# Side-chain replacements in a nanobody against a DUF6998 protein

The target is a DUF6998 domain-containing protein from Alphaproteobacteria.

Target sequence: MGPDDAFWEDGEWVSWDEIHQQIQYKEWRAKWPNADLSLVPVFEDLISVAEDYFLATGRHLQVYGDIGELYAAITYGIRLHKNFAQGSDGRLGNDHIEVKTIAPMNTKDQTSVKLSGHFNKLLVVNISEEFEISSRMIDRASLPKTSGNILKIRWDDLA

Starting nanobody sequence: ELQLVESGGGLVQAGGSLTVSCAASGDIRFIGAMGWSRQAPGKERELVAEISLNGRAKYADTVKGRFTISRDNAKNTLYLQMNSLKPEDTAMYYCAAKDVFKPNYWGHWGQGTQVTVSG

Modelled complex:
């Protein structure tokens, strides 16, 4: 860590990367105050087992959709529907949220969403090959119109 | 703001034992798994042990069977019991925590505590 990477405070070096992460963290929490932290222990165990299974066998458990939905509830506070009926995967206030997960083995980094569903926001959760998770919330009004029922969504197009 | 403060490092003879501790304070509601990483001079930082909120532990092969990680969620304290210490265990030991909003990412780090194994 060089001088440009840190500053001195209270007898300690503090990295600028840590400061930037703390600012981003506080902004995230202010935006999503209803995050459901009760699910964190289950989420941590499930993603850990999924990773361990892959490292031991070279195969992927088919649980990444569930991991993505847990992430949605934990980070955003989305209230997941118990039934997977037509429409949306959950609610956030007055919003109907569809959650789609891009799994680690998905080499195209893409997913598909049905446009017949009743949702006004789409949450795309990306689980990388390193099992790192990121997400993007998208207003349905921002999605391209199509005559078909299925829209393909690429992760890189959301940035 | 989450703060992680290590303690308990020191000088110990080869074959001896030492426990290091990490007290978490501040925004502790948003920490998930915690872990211990170490770095010796001229070497890469190495994650030696990790423990989930449910107490599920993982270890690096270099310390498996000798080190035990534990956490006390009521005291917000992480521990690493190090037994059968070897000179190659000499390193700065860092407490780390994952952020629940960036799962599977070690976003929080302490300043470290020095462990020196002589002989």

All structures and binding effects described here are computational predictions, not experimental measurements.

## Trial 1: Val100Tyr

Val100, in the nanobody's CDR3 loop, rests against the target's Leu37 and Val40. Replacing it with tyrosine is predicted to weaken binding relative to the starting design. The variant has no reliable pose, but a large aromatic ring may fit poorly where a compact aliphatic side chain sat.

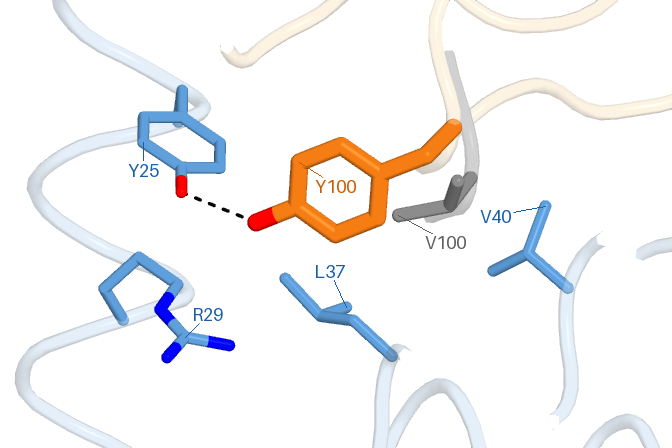
Val100Tyr is shown with the old side chain in gray, the new one in orange, and target residues Tyr25, Arg29, Leu37 and Val40 in blue. Throughout, dashed lines are the polar contacts of just the one model drawn; some don't hold up in repeat predictions, and the text doesn't count them.

## Trial 2: Phe30Tyr

This replacement adds a hydroxyl to Phe30 in CDR1, which lies against the target's Arg29 and Leu37. Predicted affinity is essentially unchanged, and phenylalanine stays. Tyrosine keeps both contacts, although binder Phe101 loses touch with target Tyr25. The ring common to both side chains probably does the work here.

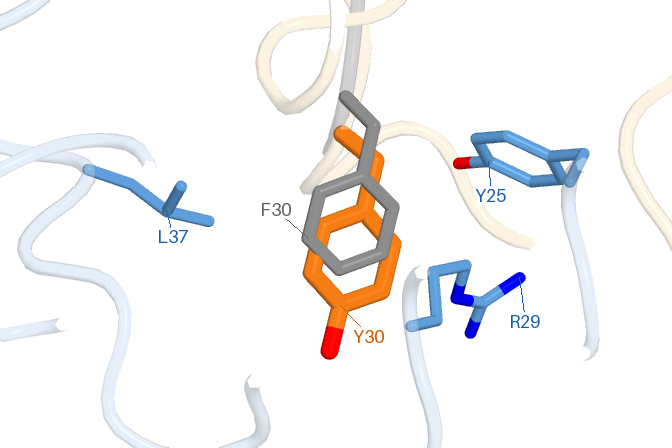
Phe30Tyr appears beside target Tyr25, Arg29 and Leu37.

## Trial 3: Ser52Ala and Phe101Val

Ser52 in CDR2 only grazes the target's Glu44 and Asp45, whereas Phe101 in CDR3 nestles among target Tyr25, Trp28, Arg29, Ala35 and Thr75. With alanine and valine in their places, predicted affinity decreases sharply. No dependable pose emerges. Losing the well-surrounded ring is a plausible cause, though the two effects cannot be separated.

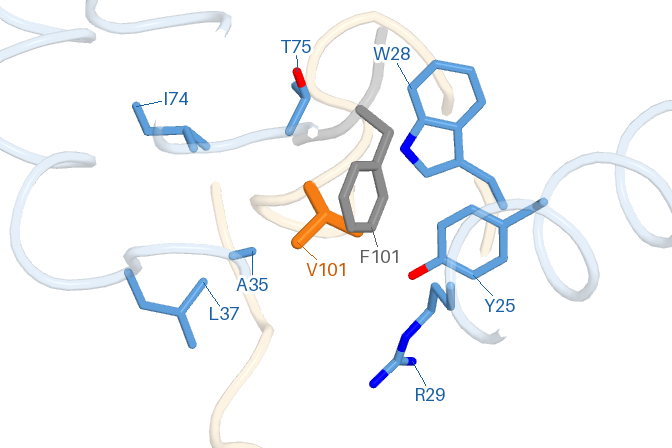
Phe101Val is drawn with target residues including Tyr25, Trp28, Arg29 and Thr75.

## Trial 4: Asp99Arg

Asp99 in CDR3 leans on the target's Tyr25. Arginine, which is longer and oppositely charged, is predicted to weaken binding. The variant cannot be placed with confidence, and the single original contact does not reveal whether size or charge is responsible.

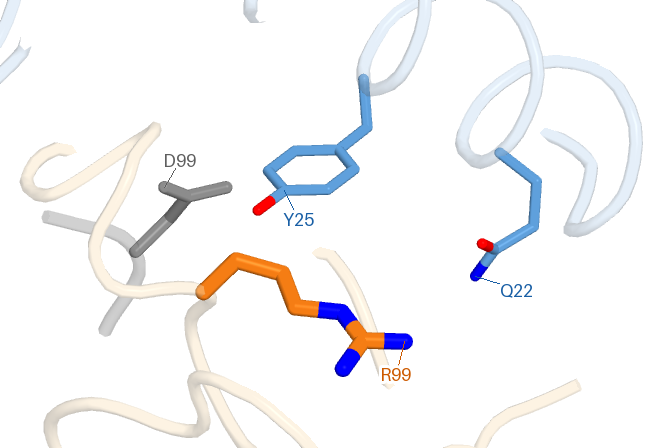
Asp99Arg is shown near target Gln22 and Tyr25.

## Trial 5: Phe30Gly and Phe101Val

Two binder rings are removed together: Phe30, which touches target Arg29 and Leu37, and Phe101, whose target partners include Tyr25, Trp28 and Thr75. Predicted affinity decreases, and the modelled pose is uncertain. Less nonpolar surface is available for burial, and glycine may also loosen CDR1, but neither replacement can be blamed individually.

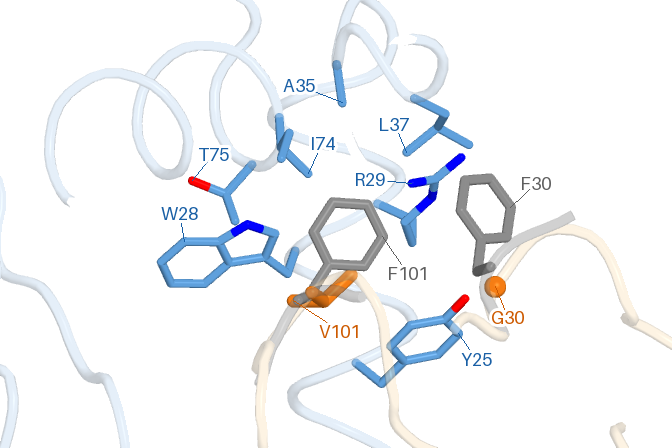
Phe30Gly and Phe101Val appear with target residues including Tyr25, Trp28, Arg29 and Leu37.

## Trial 6: Lys102Ala

Lys102 in CDR3 makes only glancing contact with the target's Gln24. Trimming it to alanine is predicted to weaken binding and leaves no trustworthy pose. So slight a contact does not explain the loss.

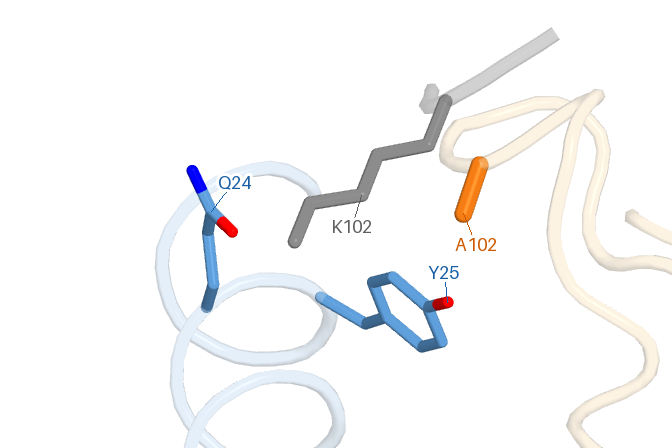
Lys102Ala is shown beside target Gln24 and Tyr25.

## Trial 7: Asn54Val

Asn54 in CDR2 sits against the target's Pro41 and hydrogen-bonds to its Asp45. Valine brings a large decrease in predicted affinity, so the starting design remains the best design so far. The new contacts are uncertain, but valine's side chain cannot donate a hydrogen bond and probably leaves the target's carboxylate facing a nonpolar group.

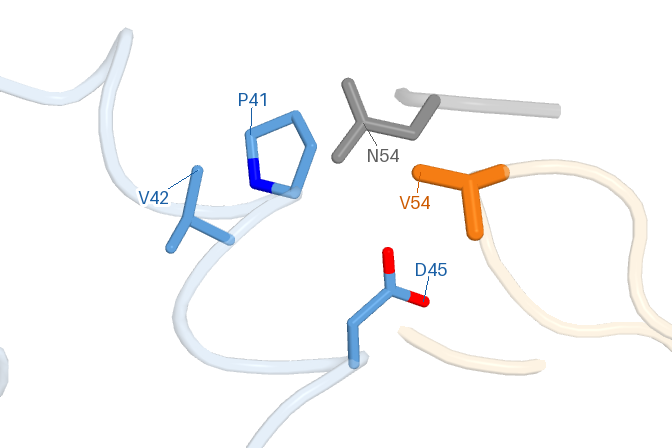
Asn54Val is drawn with target Pro41, Val42 and Asp45.

## Trial 8: Asn54Ser and Arg56Ser

Two CDR2 residues become serine. Asn54 contacts target Pro41 and Asp45, while Arg56 forms a hydrogen bond with target Ser48 and a salt bridge with target Asp52. Predicted affinity increases greatly, making this the best design so far, and both replacements are carried forward.

Ser54 keeps the hydrogen bond to Asp45, and Ser56 has no lasting target contact. The nanobody shifts: its Val100 gains contact with target Phe43 and Glu44, and its Phe101 leaves target Tyr25 and reaches Phe43. Binder Lys58 also gives up its bonds to target Ser48 and Asp52. The smaller side chains may together let CDR3 settle into packing that outweighs the lost salt bridges.

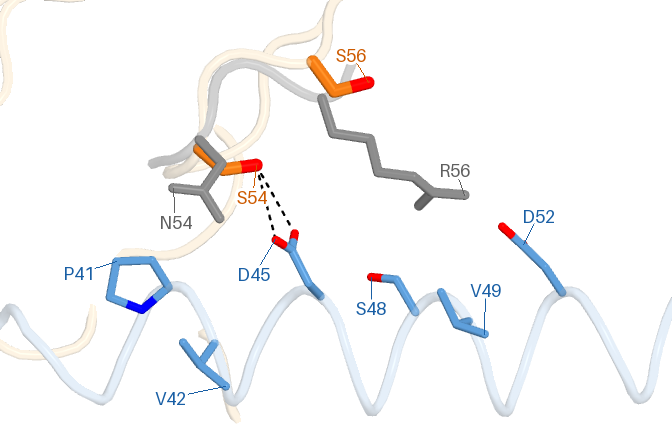
Asn54Ser and Arg56Ser appear with target residues including Pro41, Asp45, Ser48 and Asp52.

## Trial 9: Leu53Arg

Leu53 in CDR2 covers the target's Val40, Pro41 and Glu44, and its backbone hydrogen-bonds to Glu44. Compared with the best design so far, arginine is predicted to weaken binding.

Arg53 retains the backbone bond and the contacts with Val40 and Pro41, but no longer packs against Glu44. Gains elsewhere, including binder Phe101 against target Ile74, do not compensate. Despite the nearby acid, this spot seems to suit leucine's nonpolar shape better than a positive charge.

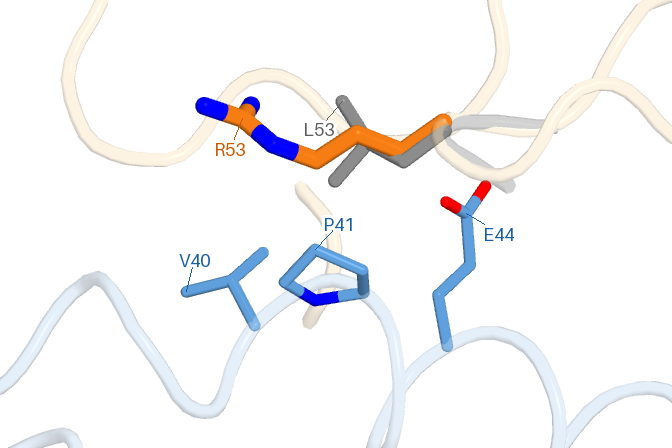
Leu53Arg is shown with target Val40, Pro41 and Glu44, with the old binder laid onto the new pose.

## Trial 10: Arg29Ile and Phe30Arg

The binder's Arg29, in CDR1, rests on target Trp28, close to the like charge of the target's own Arg29. Binder Phe30 now touches target Trp28 and Ile74. When the pair becomes isoleucine and arginine, predicted affinity decreases.

In a shifted pose, Ile29 meets target Trp28, Trp32 and Leu37, while Arg30 finds no stable partner. Losing the ring from this hydrophobic patch may cost more than isoleucine adds, though neither replacement is tested alone.

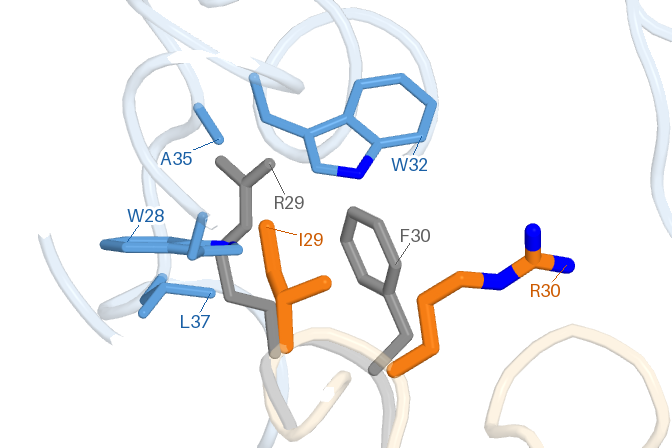
Arg29Ile and Phe30Arg appear with target Trp28, Trp32, Ala35 and Leu37, with the old binder overlaid on the new pose.

## Trial 11: Phe101Asn

In the best design so far, Phe101 fits against the target's Phe43, Tyr71 and Thr75 and shares a backbone-to-backbone hydrogen bond with target Ile133. Asparagine is predicted to weaken binding severely. No reliable pose is found, but a small polar amide is probably a poor substitute for a ring among aromatic neighbors.

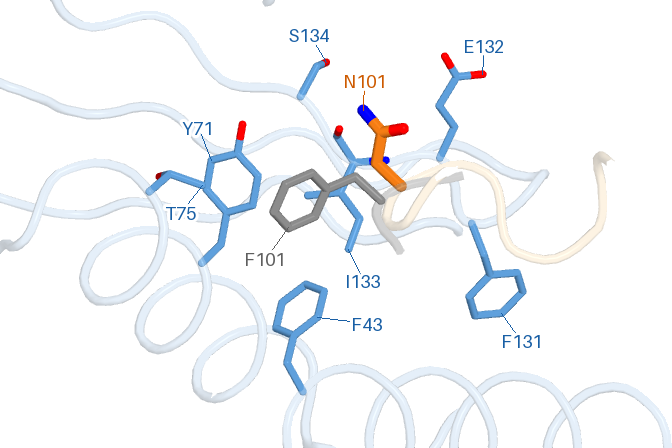
Phe101Asn is laid onto the earlier design's pose, near target residues including Phe43, Tyr71, Thr75 and Ile133.

## Trial 12: Phe101Ile

The same ring, seated against target Phe43, Tyr71 and Thr75, now gives way to nonpolar isoleucine. Predicted affinity decreases steeply.

The pose changes, and Ile101 lies against target Tyr25 and Trp28 instead. Binder Val100 loses target Phe43 and Glu44, while binder Lys58 regains target Ser48 and Asp52. Together with the asparagine result, this suggests that position 101 needs a large, flat ring as well as hydrophobicity.

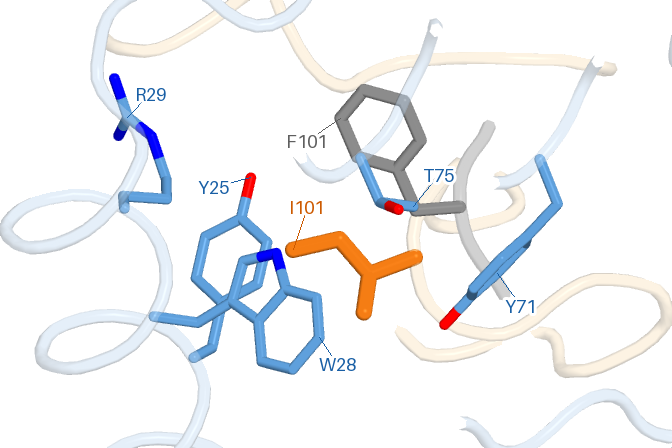
Phe101Ile is drawn with target Tyr25, Trp28, Arg29, Tyr71 and Thr75, with the old binder superimposed on the new pose.

## Trial 13: Arg29Met and Phe30Asp

Methionine replaces binder Arg29, which touches target Trp28, and aspartate replaces binder Phe30, which touches target Trp28 and Ile74. The combination is predicted to weaken binding greatly.

Met29 merely brushes target Leu37, and Asp30 forms a salt bridge with target Arg29. The nanobody moves, gaining polar bonds through its Ser52 and Lys58 as its Val100 and Phe101 leave target Phe43. The new bonds appear to be poor compensation for the lost packing, although the share of each replacement is unknown.

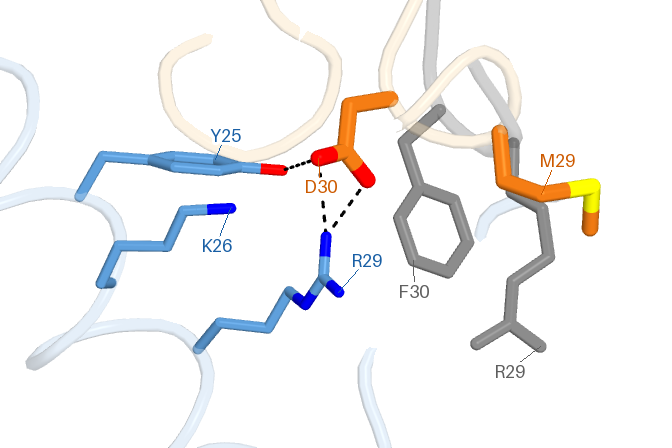
Arg29Met and Phe30Asp are shown near target Tyr25, Lys26 and Arg29, with the old binder laid onto the new pose.

## Trial 14: Tyr105Thr

Tyr105 in CDR3 has no persistent target contact in the best design so far. With threonine there, predicted affinity increases, and the replacement is kept alongside the two serines.

Thr105 only skims target Glu132, but binder Phe30 gains contact with target Thr75, and binder Phe101 with target Ile74. The benefit may be indirect, with the removal of a bulky side chain letting those rings settle closer.

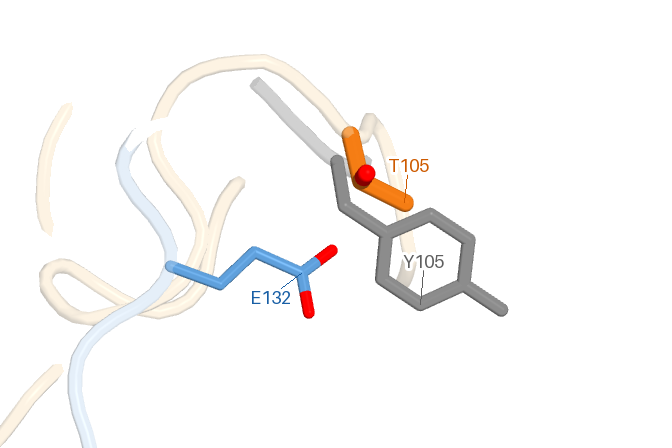
Tyr105Thr appears beside target Glu132.

## Trial 15: Pro103Phe

Pro103 in CDR3 lies against the target's Ile47 and Phe131. Exchanging it for phenylalanine produces a large decrease in predicted affinity, so proline stays.

Phe103 reaches target Phe43 and Ile133 in an altered pose. Binder Phe101 loses target Phe43 and Tyr71, binder Phe30 loses target Thr75, and the bonds from binder Lys58 return. The new ring probably competes with Phe101 for the same surface, and the loop may also miss proline's rigidity.

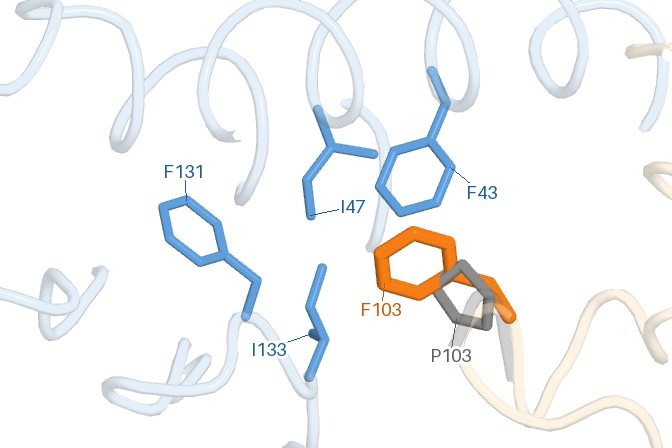
Pro103Phe is drawn with target Phe43, Ile47, Phe131 and Ile133, with the old binder overlaid on the new pose.

## Trial 16: Arg29Tyr

Binder Arg29 now rests against the target's Trp28 and Leu37. Tyrosine at this position is predicted to strengthen binding and is carried forward.

Tyr29 keeps both contacts, adds packing against target Tyr25 and hydrogen-bonds to target Gln21. The backbone of binder Gly26 also bonds to Gln21, and binder Phe30 gains contact with Trp28, although binder Phe101 loses target Ile74. Tyrosine likely suits this site because its uncharged ring matches the aromatic surface while its hydroxyl can serve a polar neighbor. Unlike the earlier trials at position 29, this one also preserves Phe30.

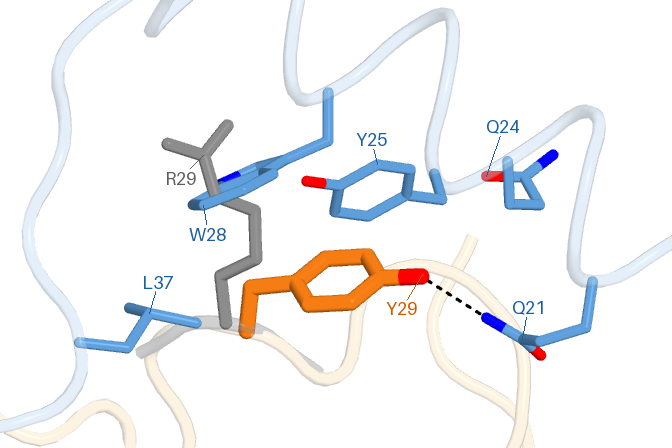
Arg29Tyr is shown with target Gln21, Gln24, Tyr25, Trp28 and Leu37, with the old binder superimposed on the new pose.

## The design with Arg29Tyr, Asn54Ser, Arg56Ser and Tyr105Thr

The best design overall combines these four replacements. Its predicted affinity is far higher than that of the starting design, and its interface is modelled with confidence.

Final nanobody sequence: ELQLVESGGGLVQAGGSLTVSCAASGDIYFIGAMGWSRQAPGKERELVAEISLSGSAKYADTVKGRFTISRDNAKNTLYLQMNSLKPEDTAMYYCAAKDVFKPNTWGHWGQGTQVTVSG

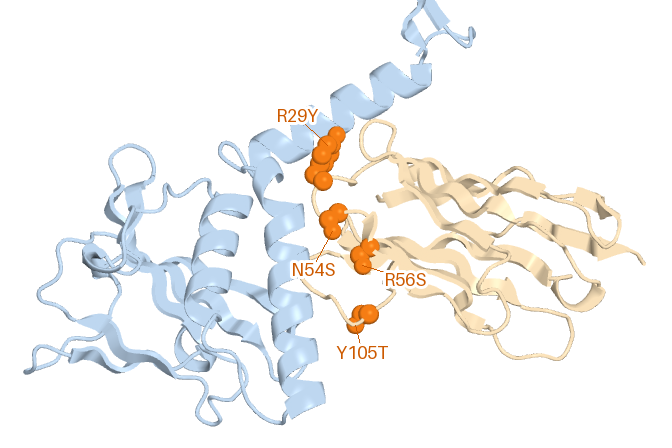
The final complex shows the target in pale blue and the binder in pale orange, with side chains that differ from the start as orange spheres.

## What this target wants from a binder

In CDR1, the predictions favor aromatic side chains. Tyr29 covers target Tyr25, Trp28 and Leu37 and bonds to Gln21, while Phe30 lies among target Trp28, Trp32, Leu37, Ile74 and Thr75.

In CDR2, they favor nonpolar Leu53 over target Val40 and Pro41, and a small hydrogen-bond donor at position 54 facing target Asp45, paired with a small residue at 56. The backbones of binder Ala33 and Leu53 hold target Glu44.

In CDR3, they favor compact Val100 and aromatic Phe101 around target Phe43, with Phe101 also pairing backbones with target Ile133. Binder Lys102 and Pro103 rest on target Glu132 and Phe131 respectively, and binder Asn104 bonds to target Glu51 and the Glu130 backbone. At position 105, threonine is preferred to the bulkier tyrosine.

The predictions argue against removing the ring at binder position 101, adding rings at 100 or 103, placing arginine at 53 or 99, trimming Lys102, or putting valine at 54. Both pairs that put a charge at position 30 also fare poorly. Salt bridges are an unreliable guide here: each time binder Lys58 regains target Asp52, CDR3 packing is disturbed and predicted affinity falls sharply. The favored designs keep that hydrophobic packing intact and place hydrogen bonds around it.